# Interface chemistry of a minibinder against a MazF family protein

The target is a protein of a MazF family toxin-antitoxin system from Lactobacillaceae.

Target sequence: MKSNRIYTAYVAWKTGGKRRPVLVVEDNDNSVTVLKITTKYQSKSSKIKKYYYPIIDWQKSGLKEKSYIDTIKKVNLLKSDVSFHYVGRLSSQDKNGLRKFIDELG

Starting binder sequence: GLMALMREFVSGKPEDPAEAAQAFLAEADRTGEPLSKRAIKALRDQAEDYYLSGRLSPNVFDQMDDYLSELD

Computed backbone of the complex, before any changes:
Amino acid sequence: MKSNRIYTAYVAWKTGGKRRPVLVVEDNDNSVTVLKITTKYQSKSSKIKKYYYPIIDWQKSGLKEKSYIDTIKKVNLLKSDVSFHYVGRLSSQDKNGLRKFIDELG
Amino acid sequence: GLMALMREFVSGKPEDPAEAAQAFLAEADRTGEPLSKRAIKALRDQAEDYYLSGRLSPNVFDQMDDYLSELD
């Protein structure tokens, strides 16, 4: 899996699991480091929203609706534990926009 | 009970917020009890505070967010 690519990742917990879109930021042979992608923006406080990068070209990236990259915490996913299905990749505008967004958060 | 677990989670006192969240979610699933809009907001606000402070993982935060979104 290459950086700037979007997959759905099946994230399991004890009694179930859920497929969620994720952005791959680093591939480490046996694992990937990802940022969560979400559509649930409106319900969040302003303190959360300032960490949510609004994807400009979300349609071109294969997402079904306006989506945001949650930059609060990176997640490390073991490839052996997680099923990944390819969705698309960030546009050049969003790749550069995300980098600038993260830099400005400090 | 469900309300006691909710009060514990929203108090900010739990040493392990993830454990408190999962205890609340398990009881919510078991009982199916409704929550007021005020309770939903209190749970959401506290979950966000825990998440921003690094005390909830993105996965546990998502589980809470998914549950609360079902109730809205």

All structures and binding outcomes described here are computed predictions, not measurements.

## The acidic face of the binder

The first variant of the starting design, the initial reference, is p.Glu48Trp + p.Asp62Glu + p.Gln63Ile + p.Asp65Tyr. Binder Glu48 hydrogen-bonds to target Ser45, Gln63 rests against target Trp13, Asp62 forms salt bridges with target Arg20 and Lys36, and Asp65 pairs with target Lys44. Predicted binding is far weaker. No reliable bound arrangement emerges, possibly because bulky aromatics displace acids suited to this basic surface.

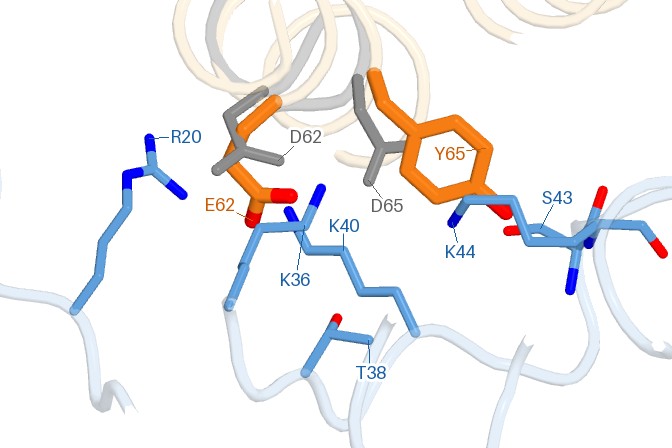
Binder p.Asp62Glu + p.Asp65Tyr overlaid on the reference pose near target Arg20, Lys36 and Lys44, with old side chains gray, new ones orange and target residues blue. These views use one predicted model apiece and draw its polar contacts as dashes; a bond that most other predictions lack is treated as absent in the text.

In p.Asn59Thr + p.Asp65Leu + p.Asp66Glu, the binder's Asp65 changes alongside Asn59, which grazes target Val11 and Trp13, and Asp66, which pairs with target Lys18, Arg20 and Lys40. The set is expected to hurt greatly. The binder cannot be placed with confidence; leucine removes a charge, and the longer glutamate may misplace another.

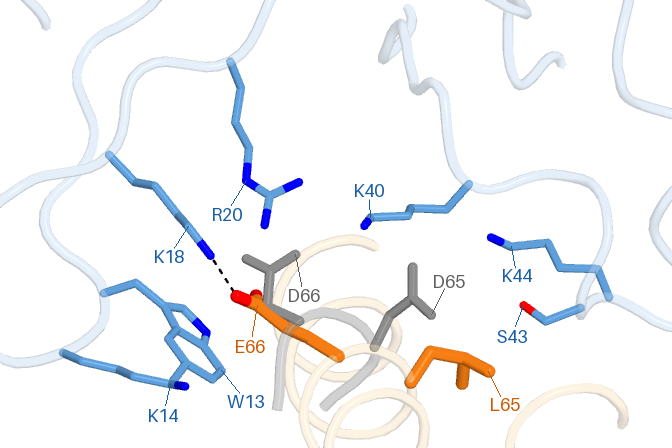
Binder p.Asp65Leu + p.Asp66Glu near target Lys18, Arg20, Lys40 and Lys44.

The variant p.Glu48Trp + p.Gln63Tyr + p.Asp65Glu again alters the partners of target Ser45, Trp13 and Lys44. It is predicted to bind much worse, and its position is uncertain. Keeping an acid at binder position 65 is not enough here, perhaps because tryptophan cannot accept hydrogen bonds as Glu48 does.

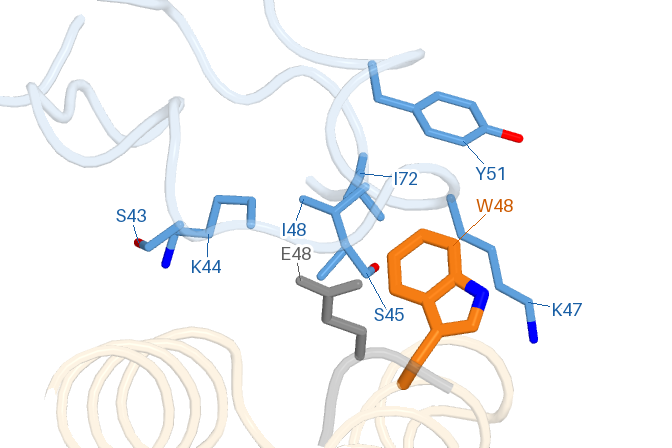
Binder p.Glu48Trp beside target Ser45 and Ile48.

## The rim of the interface

The combination p.Met6Leu + p.Asp29Glu + p.Gln63Glu + p.Ser69Asp changes binder Met6 and Asp29, which lack lasting contacts, Gln63, against target Trp13, and Ser69, which brushes target Lys40. Predicted binding is essentially unchanged, and the reference stays. Binder Glu63 still lies on Trp13, Glu29 just reaches target Thr15, and Asp69 and Asp65 gain salt bridges to Lys40. Added ion pairs thus do not guarantee a predicted gain.

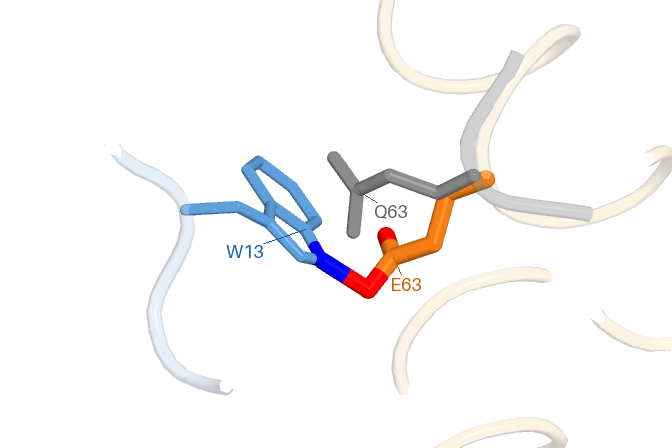
Binder p.Gln63Glu beside target Trp13.

In p.Gln22Leu + p.Ala26Glu + p.Asp29His + p.Ser69Asp, the same replacement near target Lys40 joins changes to helix 2 residues that make no persistent contact. This set is predicted to boost binding and becomes the reference. Binder Glu26 pairs with target Lys14, Asp69 and Asp65 pair with Lys40, and binder Arg44 moves away from the like-charged target Lys44. Better charge matching is a plausible cause, although Asp69 brings no net gain in the preceding combination.

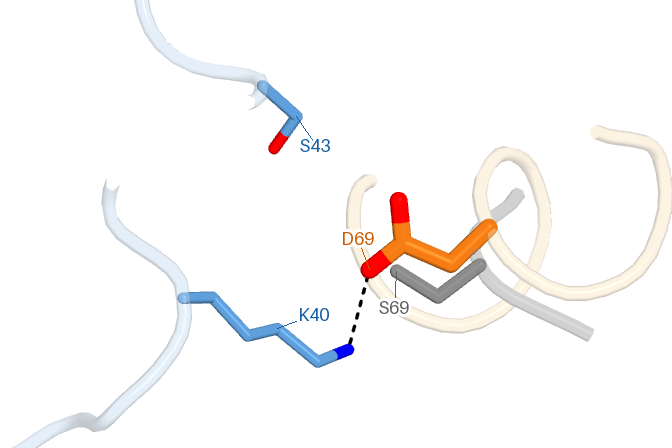
Binder p.Ser69Asp near target Lys40 and Ser43.

## Helices 3 and 4

The variant p.Tyr51Gln + p.Asp65Glu + p.Asp69Leu alters those partners of target Lys40 and binder Tyr51, which hydrogen-bonds to target Asp70 and leans on target Ile72. It is predicted to destabilize the complex severely. No dependable binding mode remains, and losing both an aromatic ring and an acid may be responsible.

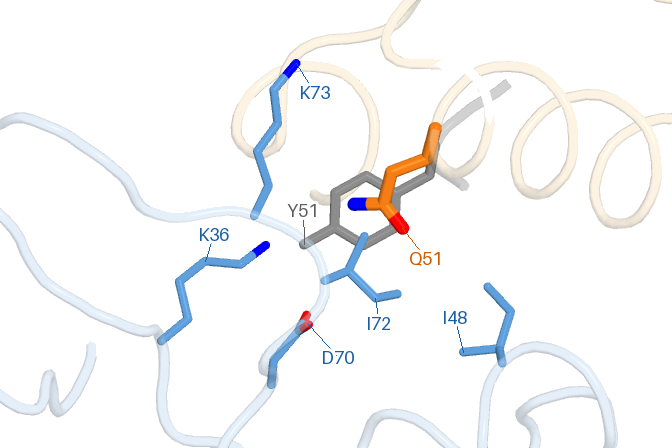
Binder p.Tyr51Gln near target Asp70 and Ile72.

Binder Leu52 nestles among target Lys47, Ile48, Tyr51 and Ile72, and p.Leu52Glu + p.Asp62Tyr + p.Gln63Trp replaces it along with the residues facing target Arg20, Lys36 and Trp13. Predicted binding is much weaker. The new contacts are uncertain, but a carboxylate in a largely nonpolar site is probably costly, and the large rings may crowd helix 4.

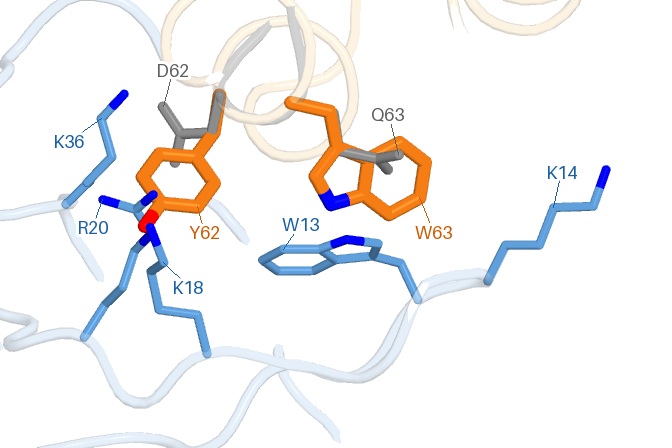
Binder p.Asp62Tyr + p.Gln63Trp overlaid on the reference pose near target Trp13, Arg20 and Lys36.

With p.Leu52Tyr + p.Phe61Tyr + p.Asp62Glu, binder Leu52 and Asp62 change again, together with Phe61, which lies against target Lys44. The replacements are predicted to diminish binding sharply. Binder Tyr61 hydrogen-bonds to Lys44 and Glu62 adds a salt bridge to target Lys18, but binder Tyr52 loses target Ile48 and Ile72, and Glu48 loses its bond to the target Ser45 backbone. The new polar contacts apparently cannot offset the disturbed fit of helix 3.

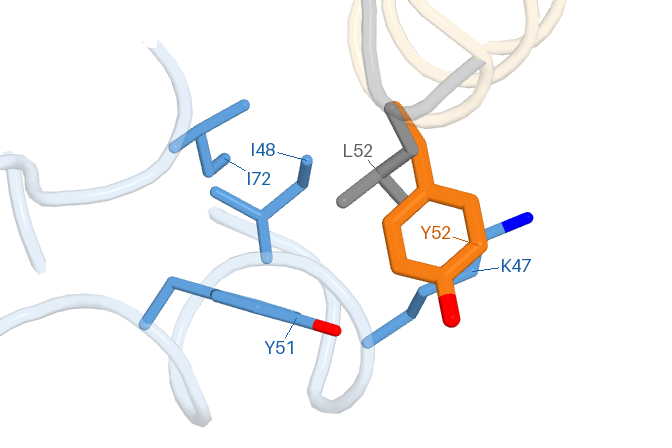
Binder p.Leu52Tyr among target Lys47, Ile48, Tyr51 and Ile72.

The set p.Glu48Pro + p.Asp49Ala + p.Leu56Val replaces the acids bound to target Ser45 and Lys47, plus a loop leucine that skims target Lys73. The variant is predicted to bind far worse and has no trustworthy placement. Both carboxylates are gone, and proline may also distort helix 3.

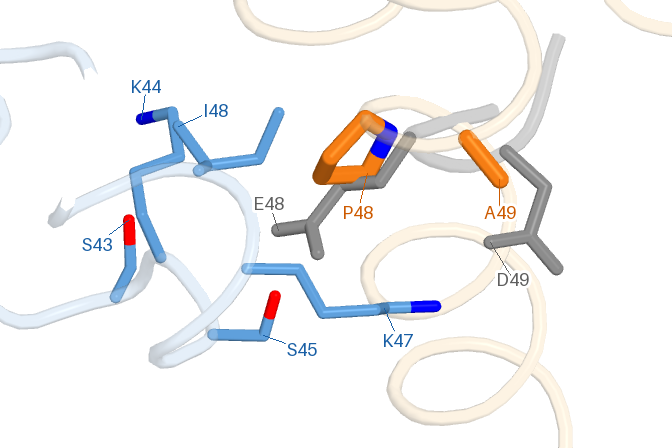
Binder p.Glu48Pro + p.Asp49Ala overlaid on the reference pose near target Ser45 and Lys47.

In p.Asn59Thr + p.Gln63Glu + p.Glu70Asp, the original binder residues at 59 and 63 border target Trp13, while Glu70 has no regular partner. Predicted binding is weaker. Both Thr59 and Glu63 rest on Trp13 and binder Asp70 stays unengaged, so the contacts do not explain the decline.

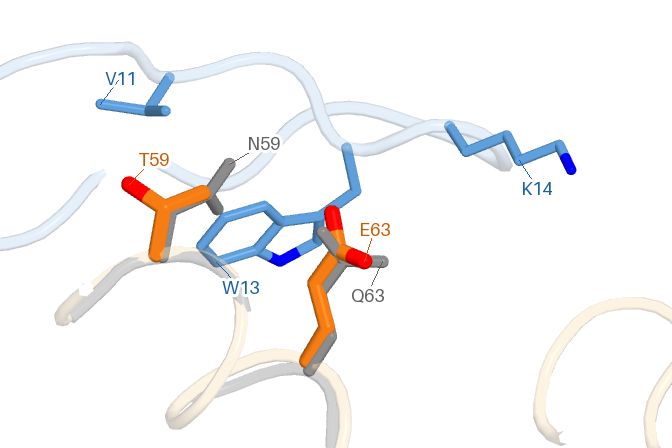
Binder p.Asn59Thr + p.Gln63Glu near target Val11, Trp13 and Lys14.

The variant p.Arg44Asn + p.Glu48Gln + p.Tyr51Lys + p.Asp66Tyr affects a glancing contact with target Ser43, hydrogen bonds to target Ser45 and Asp70, and salt bridges to target Lys18, Arg20 and Lys40. It is expected to hurt badly. The docking is unresolved; removing acids and adding a lysine probably suits this cationic surface poorly.

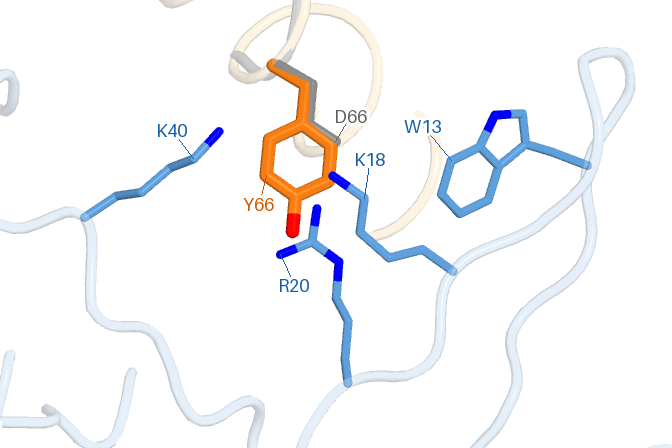
Binder p.Asp66Tyr overlaid on the reference pose near target Lys18, Arg20 and Lys40.

Next, p.Glu48Val + p.Asp49Thr + p.Tyr51Leu + p.Pro58Asp replaces the helix 3 partners of target Ser45, Lys47 and Asp70, and the proline resting on target Lys73 and Val75. This is predicted to destabilize the complex greatly. No clear pose is found, plausibly because polar anchoring and ring packing are lost together.

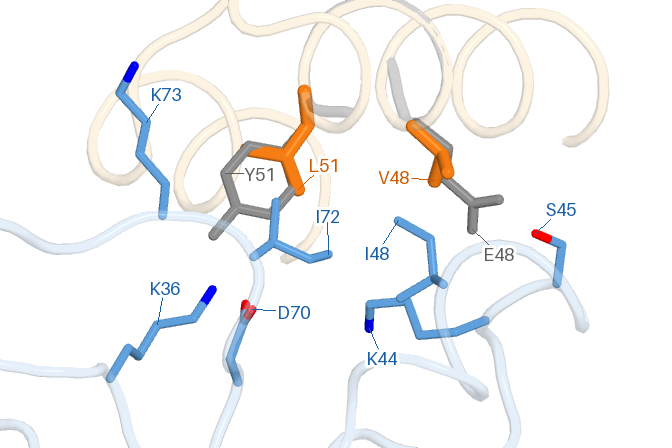
Binder p.Glu48Val + p.Tyr51Leu overlaid on the reference pose near target Ser45, Asp70 and Ile72.

## The aromatic pair and its neighbors

In p.Tyr51Phe + p.Phe61Tyr + p.Asp62Ser, the binder gives up the hydroxyl bonded to target Asp70, adds one to the ring on target Lys44, and drops the acid paired with target Arg20 and Lys36. Predicted binding is stronger, and this variant becomes the reference. The binder shifts: Phe51 sits against target Ile48, Tyr51 and Ile72, Tyr61 meets Ile72, Ser62 touches target Lys73, and His29 hydrogen-bonds to the target Thr15 backbone. Binder Asp49 loses its salt bridge and Leu52 some packing. Better burial of the rings may outweigh these losses, though no replacement is tested alone.

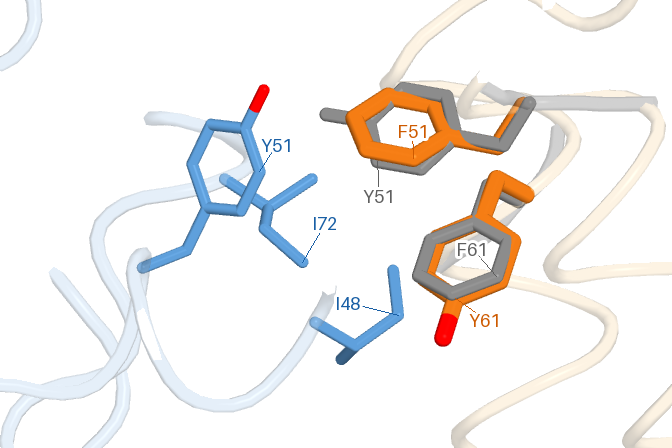
Binder p.Tyr51Phe + p.Phe61Tyr near target Ile48, Tyr51 and Ile72, with the earlier binder overlaid on the variant's pose.

The variant p.Asp45Lys + p.Asn59Glu + p.Asp65Ser starts from this shifted pose. Binder Asp45 has no lasting contact, Asn59 touches target Lys73, and Asp65 bonds to target Lys44 and Tyr52 but lies near target Asp70. The set is predicted to stabilize the complex and is carried forward. Binder Lys45 remains free, Glu59 keeps the Lys73 contact, and Ser65 only grazes Lys44 and Tyr52. Relief of repulsion from Asp70 may contribute, as may an acid beside Lys73.

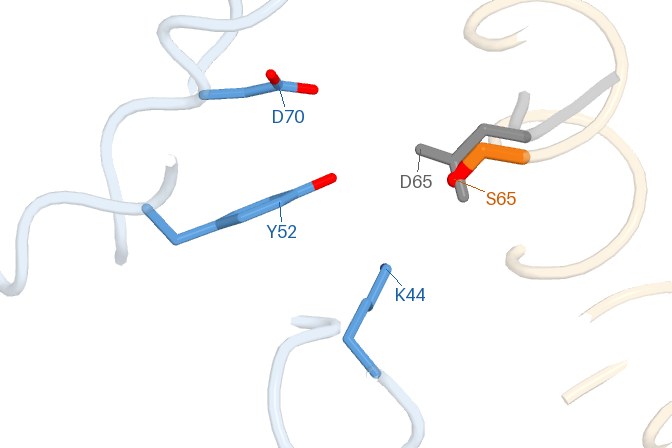
Binder p.Asp65Ser near target Lys44, Tyr52 and Asp70.

With p.Glu59Lys + p.Ser65Val + p.Asp69Leu, binder Glu59 and Ser65 change together with Asp69, which now touches target Lys40 and pairs with target Lys44. The variant is predicted to bind much worse. Its placement is unreliable, probably in part because acids facing target lysines become basic or nonpolar.

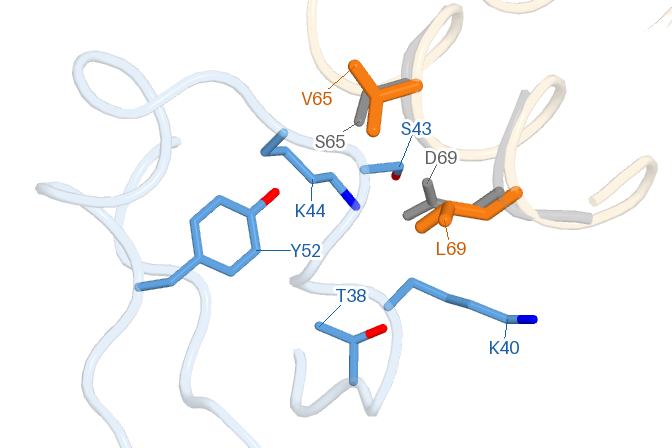
Binder p.Ser65Val + p.Asp69Leu overlaid on the reference pose near target Lys40, Lys44 and Tyr52.

The set p.Arg44Leu + p.Phe51Tyr + p.Tyr61Ile + p.Asp72Asn alters both rings on target Ile72, plus binder Arg44 and Asp72, which contact target Ser43. Predicted binding is far weaker. Binder Leu44 lies along target Ser43 and Lys44, binder Tyr51 keeps the phenylalanine's partners, Ile61 scarcely reaches Ile72, and Asn72 makes a backbone hydrogen bond with target Lys40. Reduced packing at position 61 is one possible cause; the restored hydroxyl and lost terminal acid may also matter.

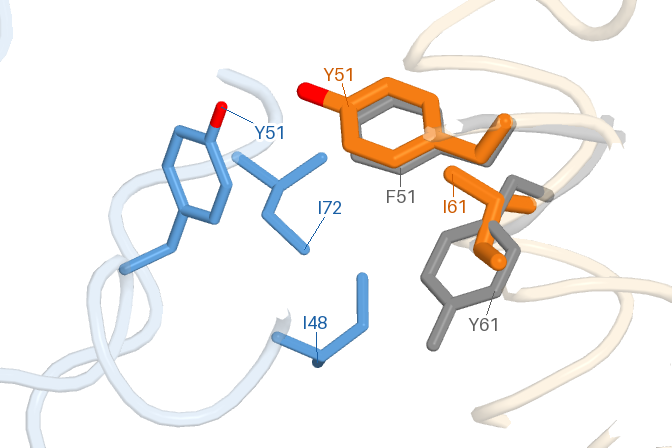
Binder p.Phe51Tyr + p.Tyr61Ile near target Ile48, Tyr51 and Ile72.

## The interface as a whole

The best design carries p.Gln22Leu + p.Ala26Glu + p.Asp29His + p.Asp45Lys + p.Tyr51Phe + p.Asn59Glu + p.Phe61Tyr + p.Asp62Ser + p.Asp65Ser + p.Ser69Asp. It is predicted to bind far better than the starting design, with a confidently modelled interface.

Final binder sequence: GLMALMREFVSGKPEDPAEAALAFLEEAHRTGEPLSKRAIKALRKQAEDYFLSGRLSPEVYSQMSDYLDELD

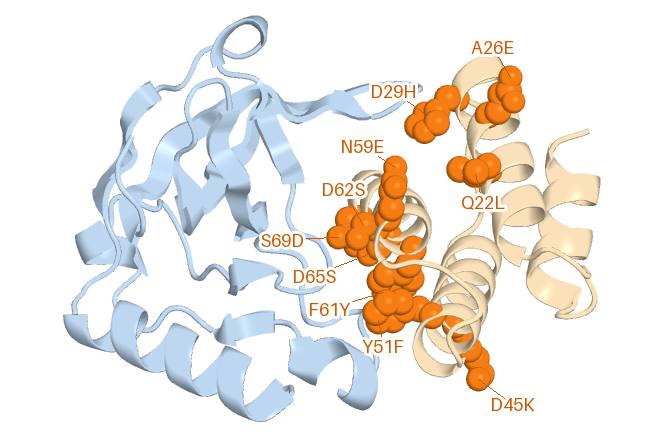
The final complex, with the target pale blue, the binder pale orange and side chains that differ from the start as orange spheres.

The predictions favor a nonpolar center surrounded by acids, although every variant combines replacements, so preferences at single positions remain inferences. Binder Phe51, Leu52, Pro58 and Tyr61 cover the patch around target Ile48 and Ile72, which appears to suit aromatic rings at 51 and 61 and leucine at 52. Around them, binder Glu48 hydrogen-bonds to target Ser45, Asp66 pairs with target Arg20 and Lys36, Asp69 with target Lys44, and Glu70 with target Lys18. Binder His29 and Asp72 add hydrogen bonds to target Thr15 and Ser43, respectively.

Not every salt bridge needs keeping: the favored design has small, neutral serines at binder positions 62 and 65. The predictions disfavor combinations that put longer or hydrophobic side chains there, replace Glu48, Leu52 or Asp66, remove either aromatic ring, or exchange Asp69 for leucine.